Interviewer: The target is prefoldin subunit beta from Candidatus Pacearchaeota: MDQEKIQELQVLERNLQNFSMQRQAFQMELNEAENALNEIKNSSSDIYKMTGTIMIKADKEKTVKELEEKKKLLEMRISSIEKQESLVSSNAEKIRKEIEKDKK

The starting minibinder is: MFTFYFIIRKDKSSGRYKVKAYLMTRDRELRESFRRLAPRLSSEGSEEDVVREAALIARRLLR

Backbone model:
């Protein structure tokens, strides 16, 4: 039994968990942006924006554009993380099979 | 880093204002705190009341 392979698998599984947590955070932010956009588009509404401690009335058209751009950036980041997850998962599966083969 | 969006509309049937809040953040702790306080932001009243409540609750989250 190769303990170095077992330790390597543990590292890869930890990396997968970290990627999954990052992807989930980006997905939640994407969902929030989508929900805000739906609310703005489906109603006549005033928008206030708060960054830090300052609350200001925001321009509707500018806010929609800002959220649309943020949505696209989040989609790209999620796609990038998914590709990294796929690669790490493939490597982990390869090592897992090597460990099974060595068990006889 | 974070941004709150408060979307405020007038309900024509009651004449009261409603607020919905959305938080753009990657900070998991802040998001969880917001999720616990968000139902309080769904109150309604005069425009001044709902804006004031939103600001107070948002500032509480930042402490």
């Amino acid at each position: 039994m190769d303990q170095e392979k077992i330790q390597e698998l543990q590292v890869l599984e930890r990396n997968l968990q970290n990627f999954s947590m990052q992807r989930q955070a980006f997905q939640m932010e994407l969902n929030e942006a989508e929900n805000a956009l739906n609310e703005i588009k489906n109603s006549s509404s005033d928008i206030y924006k708060m960054t830090g401690t300052i609350m200001i009335k925001a321009d509707k058209e500018k806010t929609v554009k800002e959220l649309e751009e943020k949505k696209k950036l989040l989609e790209m980041r999620i796609s990038s993380i998914e590709k990294q997850e796929s690669l790490v998962s493939s490597n982990a599966e390869k090592i897992r099979k090597e460990i099974e083969k060595d068990k006889k | 880093m974070f941004t709150f969006y408060f979307i405020i509309r007038k309900d024509k049937s009651s004449g009261r204002y409603k607020v919905k809040a959305y938080l753009m953040t990657r900070d998991r702790e802040l998001r969880e705190s917001f999720r616990r306080l968000a139902p309080r932001l769904s109150s309604e009243g005069s425009e001044e009341d709902v804006v004031r409540e939103a600001a107070l609750i948002a500032r509480r989250l930042l402490r």

How does it sit?

Designer: The structures and all effects on binding are computed, not measured. The binder's first strand pairs with a target strand, with backbone hydrogen bonds from F4, F6 and I8 to target M50, Y48 and D46. Its second strand lays Y22 and M24 against the target helix carrying E32 and A36, while binder R9 and K20 form salt bridges with target E39. The binder's second helix covers target Y48, M50 and M55. This design is our first reference.

Interviewer: What happens to binding in the candidate with the binder swaps Y5->W + R31->K?

Designer: It is predicted to go down. In the first strand, tryptophan keeps tyrosine's contacts with target K49, T63 and L67 and adds I47, but drops the hydrogen bond to E66. In the first helix, K31 gains a salt bridge with target E32. Binder F4 and F6 both lose packing, so the larger ring may disturb the strand, though neither swap is isolated.

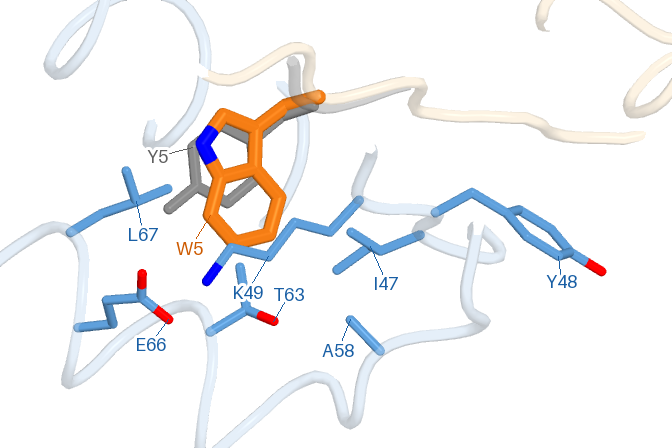
Y5->W near target K49, T63, E66 and L67, with the old side chain gray, the new one orange and target residues blue. Here and below, any dashes link polar atoms that lie close in one sampled model; the description keeps to bonds found in a majority of the models.

Interviewer: Would replacing the reference with V51->P improve our hit?

Designer: No, the model calls it a setback. Valine in the second helix rests on target Y48, whereas proline only grazes Y48 and M55, and binder F6 loses its packing on Y48 too. Proline lacks the amide hydrogen that helices rely on, so it may distort this one.

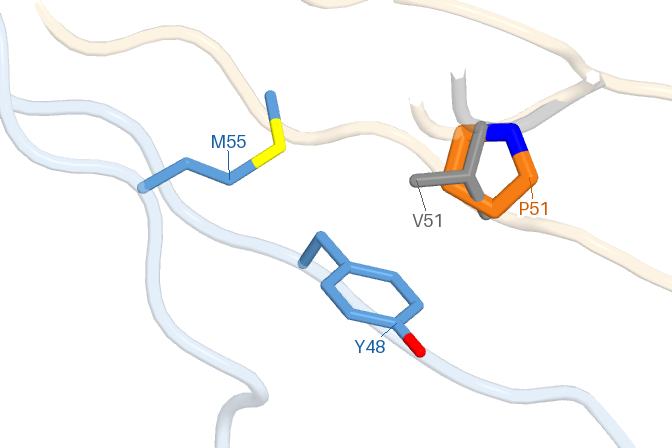
V51->P beside target Y48 and M55.

Interviewer: Should Y22->S + V51->R go into affinity maturation?

Designer: No, predicted binding falls sharply. Y22 spans target E32, N35, A36 and E39, and serine hardly reaches that helix. R51 hydrogen-bonds to target Y48, but binder F6 loses its packing there. Removing the broad ring is a plausible cost, though the arginine may contribute.

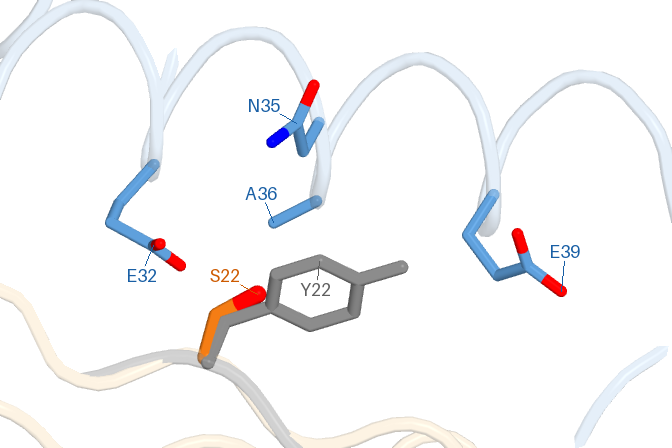
Y22->S facing target E32, N35, A36 and E39.

Interviewer: Does L23->R favor or disfavor binding?

Designer: It strongly disfavors it in the prediction. The backbone hydrogen bond from this second-strand position to target E32 disappears, and binder Y22 slips off target E39. A positive charge might seem to suit the glutamate, but no salt bridge forms. Perhaps leucine supports the binder's own fold.

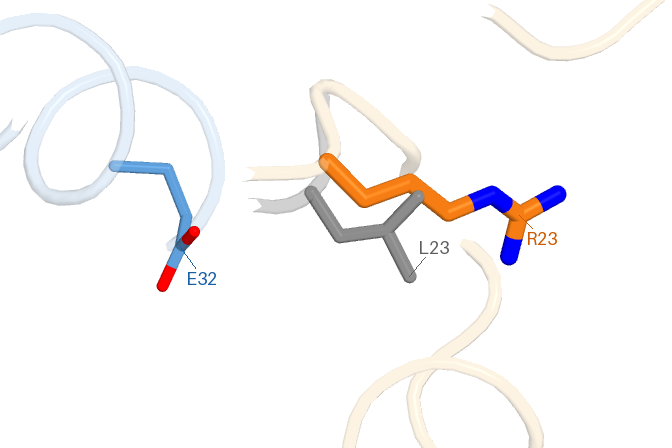
L23->R near target E32.

Interviewer: Would Y5->F + V51->W strengthen the grip?

Designer: No, the modelled grip weakens. F5 picks up target A36 and I47 but leaves T63 and E66, while W51 covers M55 as well as Y48. Binder F2, T3 and F6 all lose packing, so I suspect the new contacts come at the expense of the first strand's fit.

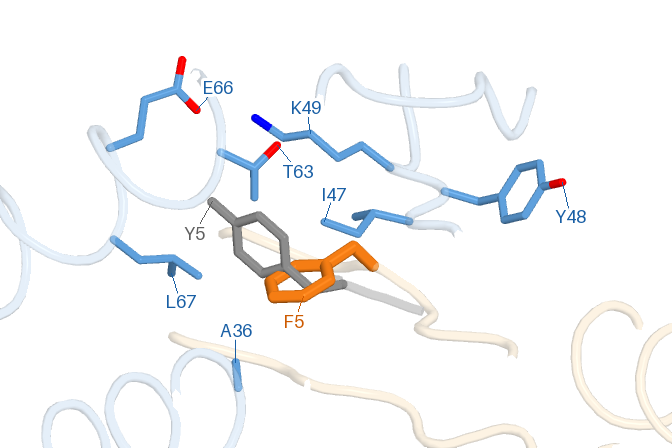
Y5->F among target A36, I47, K49, T63, E66 and L67.

Interviewer: True or false: F4->H + Y22->S would impair recognition of the target.

Designer: True, and heavily so in the model. Histidine preserves phenylalanine's backbone bond and packing with target M50, while serine again leaves the target helix largely uncovered. Two large drops sharing Y22->S point toward the missing ring, although each includes a second swap.

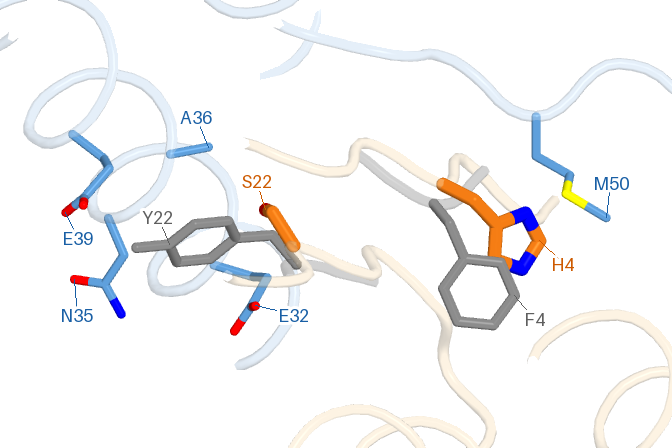
F4->H and Y22->S with target M50, E32, N35, A36 and E39.

Interviewer: What does I8->L do to binding?

Designer: It likely goes up, making this candidate the reference. Leucine retains the backbone bond to target D46 and the packing on Y48, and now packs against D46 too. Binder E47 also gains a salt bridge with target K57. Branching one carbon farther from the backbone may fit this end of the strand better.

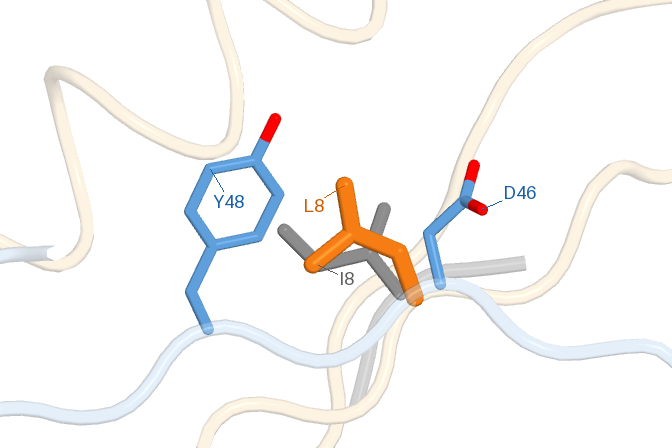
I8->L beside target D46 and Y48.

Interviewer: Would R26->T + G45->L be an improvement on that reference?

Designer: No, a large predicted setback. In the loop after the second strand, threonine still touches target F26 and removes a positive charge near target R77. Position 45, in another loop, has no lasting target contact either way, yet binder E47 loses its bridge to target K57. Glycine may permit a turn that leucine strains, but this pair cannot establish that.

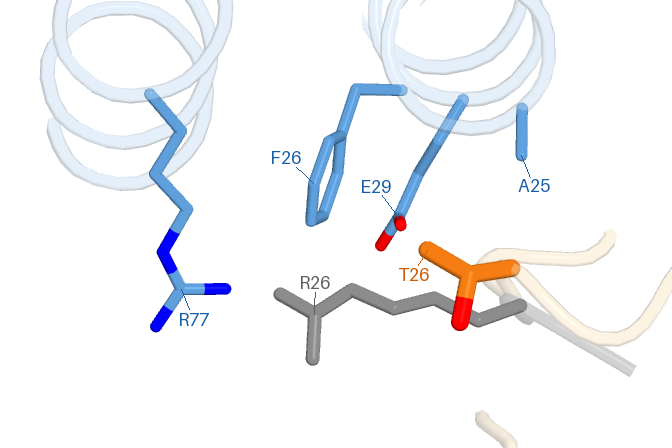
R26->T near target A25, F26, E29 and R77.

Interviewer: Does Y5->M belong in a maturation round?

Designer: No, it is expected to undermine binding. Methionine still reaches target K49, T63 and L67, but the bond to E66 goes, along with packing by binder F2, T3 and F6. Like the other replacements here, it accompanies a looser first strand, suggesting that tyrosine's particular shape helps seat it.

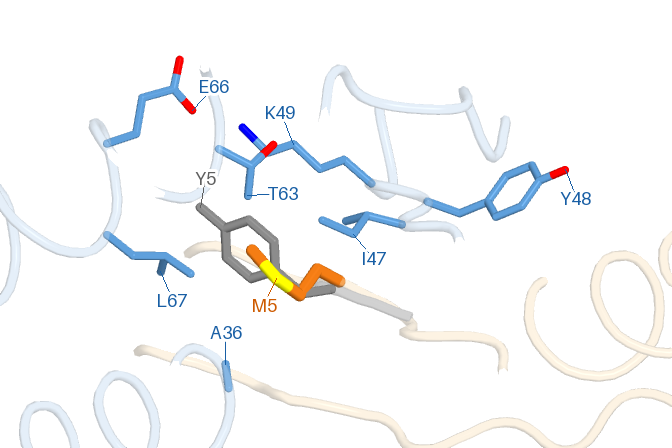
Y5->M near target K49, T63, E66 and L67.

Interviewer: Comment on whether R26->T + R31->M favors binding.

Designer: Predicted binding is about even, so the reference stays. T26 keeps touching target F26, and M31 adds target E32 to arginine's contact with M28, while binder F4 and Y22 each shed a contact. Since threonine is tolerated here, G45->L looks the likelier cause of the earlier drop.

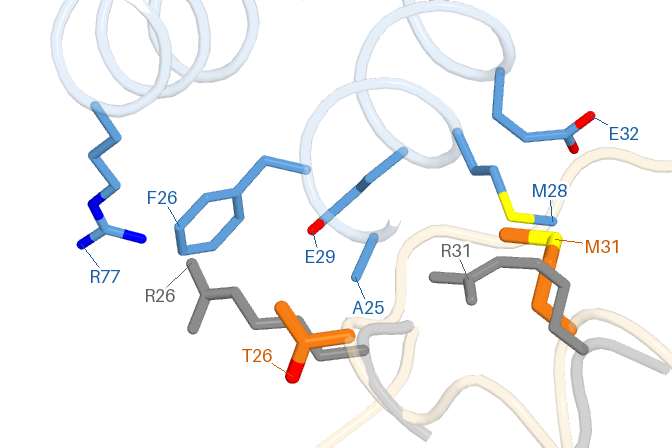
R26->T and R31->M with target F26, M28, E32 and R77.

Interviewer: Would L23->M tighten the binder's hold?

Designer: No, the model has it weakening. The backbone bond to target E32 survives, and only binder F2's contact with target G52 is lost, so the contacts explain little. With both arginine and methionine faring worse, I infer that leucine's shape matters within the binder.

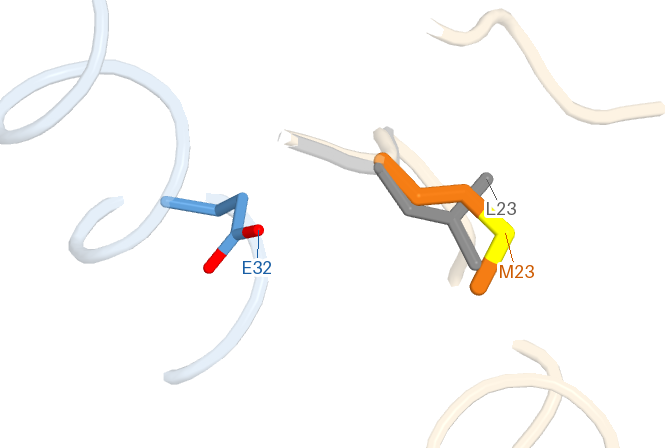
L23->M near target E32.

Interviewer: Suppose I say F4->Q + Y22->F would impair recognition. True?

Designer: True, as computed. Phenylalanine at 22 keeps all of tyrosine's packing on the target helix. Glutamine at 4 keeps the backbone bond to target M50 but stops packing on it. A polar side chain probably suits that methionine poorly, though losing tyrosine's hydroxyl could also matter.

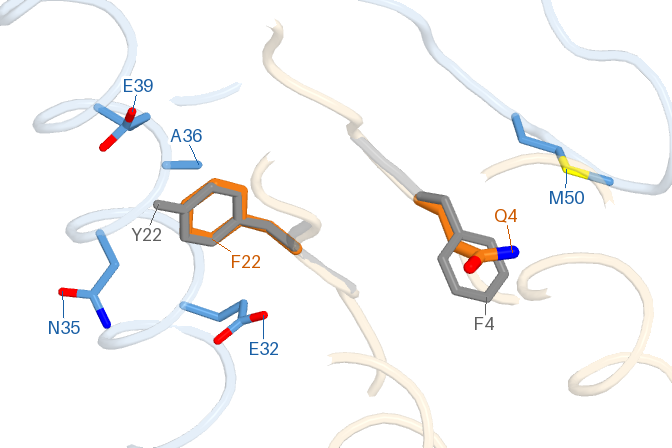
F4->Q and Y22->F with target M50, E32, N35, A36 and E39.

Interviewer: What happens to binding with M24->V?

Designer: It likely stays put, and we keep the reference. Valine touches the same target residues as methionine: E29, E32, A33 and K70. A smaller hydrophobic group apparently suffices. Binder L23 loses its backbone bond to target E32, so that bond seems dispensable.

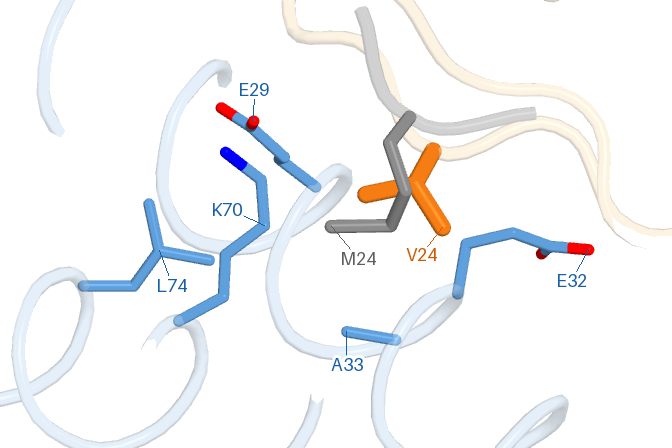
M24->V among target E29, E32, A33 and K70.

Interviewer: Would trading the reference for M24->L + R31->M improve our hit?

Designer: Yes, a predicted improvement, and it becomes the reference. L24 keeps target E29, E32 and A33 but leaves K70. M31 lies on target M28 and E32, and binder R26 now packs against target A25 and E29. Hydrophobic side chains may nestle better along this helix, though neither swap can take sole credit. The gain comes despite binder Y5 losing its bond to target E66.

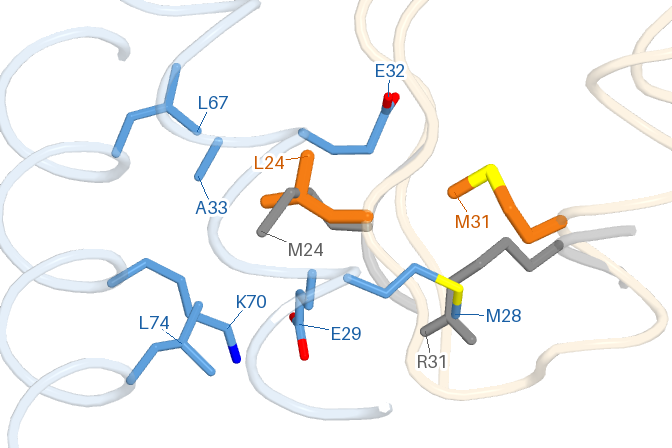
M24->L and R31->M with target M28, E29, E32, A33 and K70.

Interviewer: Should V19->A + R28->P be taken into maturation?

Designer: No, the pair seems to undermine binding in the model. Second-strand position 19 has no persistent target contact before or after. Binder R28 just brushes target Q24 and M28, and proline brushes only M28. Binder F2 leaves target G52, but the interface offers little explanation; reduced internal packing or an altered first helix are possibilities.

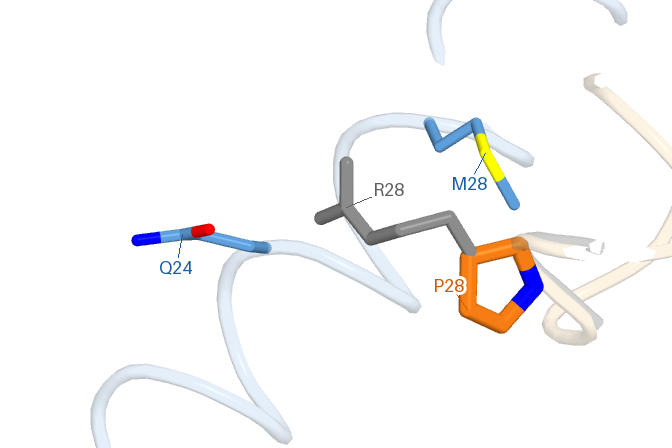
R28->P near target Q24 and M28.

Interviewer: Does R26->T alone favor or disfavor binding?

Designer: Neither, by prediction. Threonine preserves the packing on target A25, F26 and E29. It gives up arginine's salt bridge with E29 but also its likely repulsion from target R77, and those effects may cancel. Binder R9 loses its bridge to target E39 without evident cost.

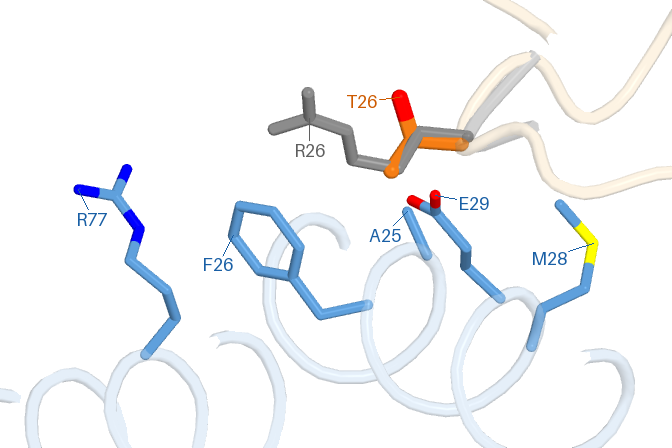
R26->T beside target A25, F26, E29 and R77.

Interviewer: Would R63->Q give a firmer grip?

Designer: No, computed binding stays roughly where it was. Neither side chain at the binder's C-terminus engages the target consistently. Binder Y5 regains its hydrogen bond to target E66, with no clear benefit.

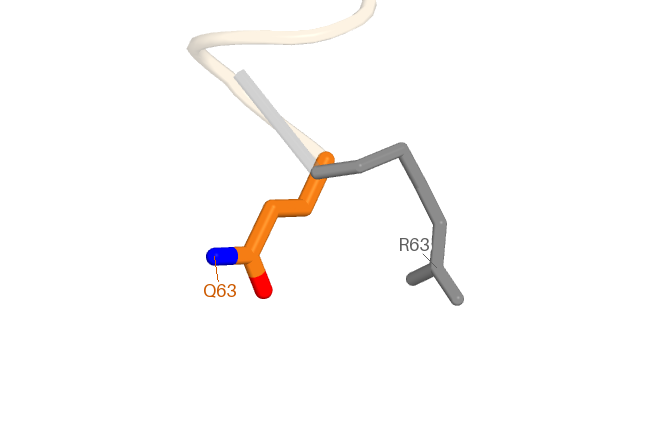
R63->Q, with no target residue close enough to be drawn.

Interviewer: E53->L would impair recognition of the target. True?

Designer: Not true; predicted recognition holds steady, and the reference stands. This second-helix position makes no regular target contact as glutamate or leucine, so the added hydrophobicity has nothing on the target to cover. The bond from binder Y5 to target E66 reappears here too.

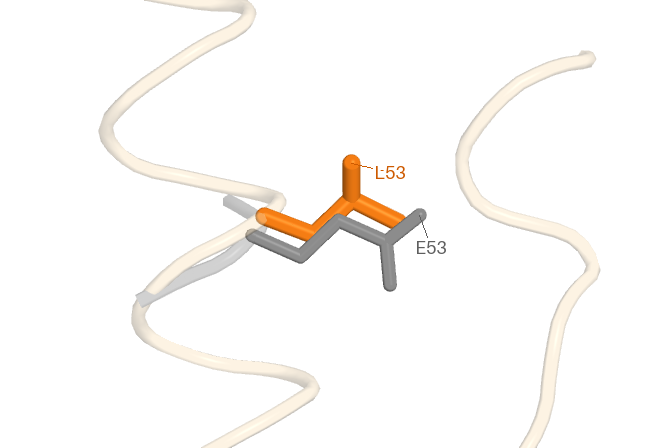
E53->L, with no target residue near enough to show.

Interviewer: Which design is best overall?

Designer: The one carrying I8->L + M24->L + R31->M. Its interface is modelled with confidence, and it is predicted to bind far better than the start.

Its sequence is: MFTFYFILRKDKSSGRYKVKAYLLTRDRELMESFRRLAPRLSSEGSEEDVVREAALIARRLLR

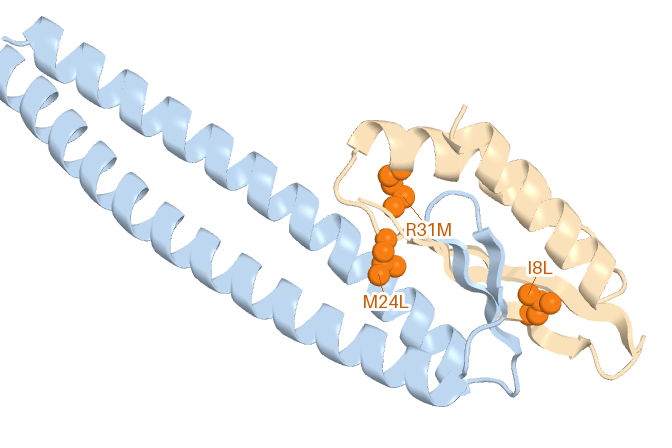
The whole final complex, target pale blue and binder pale orange, with side chains that differ from the start as orange spheres.

Interviewer: What does this target want from a binder?

Designer: The predictions favor a strand paired with target D46, Y48 and M50, with aromatic side chains at binder positions 4 and 6, tyrosine at 5 and leucine at 8. Tyrosine's fit seems to count for more than its hydrogen bond. Valine at 51, resting on target Y48, is favored over the replacements tried.

Along the target helix, they favor a broad ring at binder position 22 over target A36, and leucine at 24 together with methionine at 31 around target M28 to A33. Binder R9 and K20 complement target E39, while positions 26, 53 and 63 tolerate the swaps tried.

They argue against proline at 51 and against replacing Y5 or L23. On the less certain evidence of paired swaps, they also discourage shrinking Y22, making F4 polar, or disturbing G45, V19 or R28, even though those three have little or no contact with the target.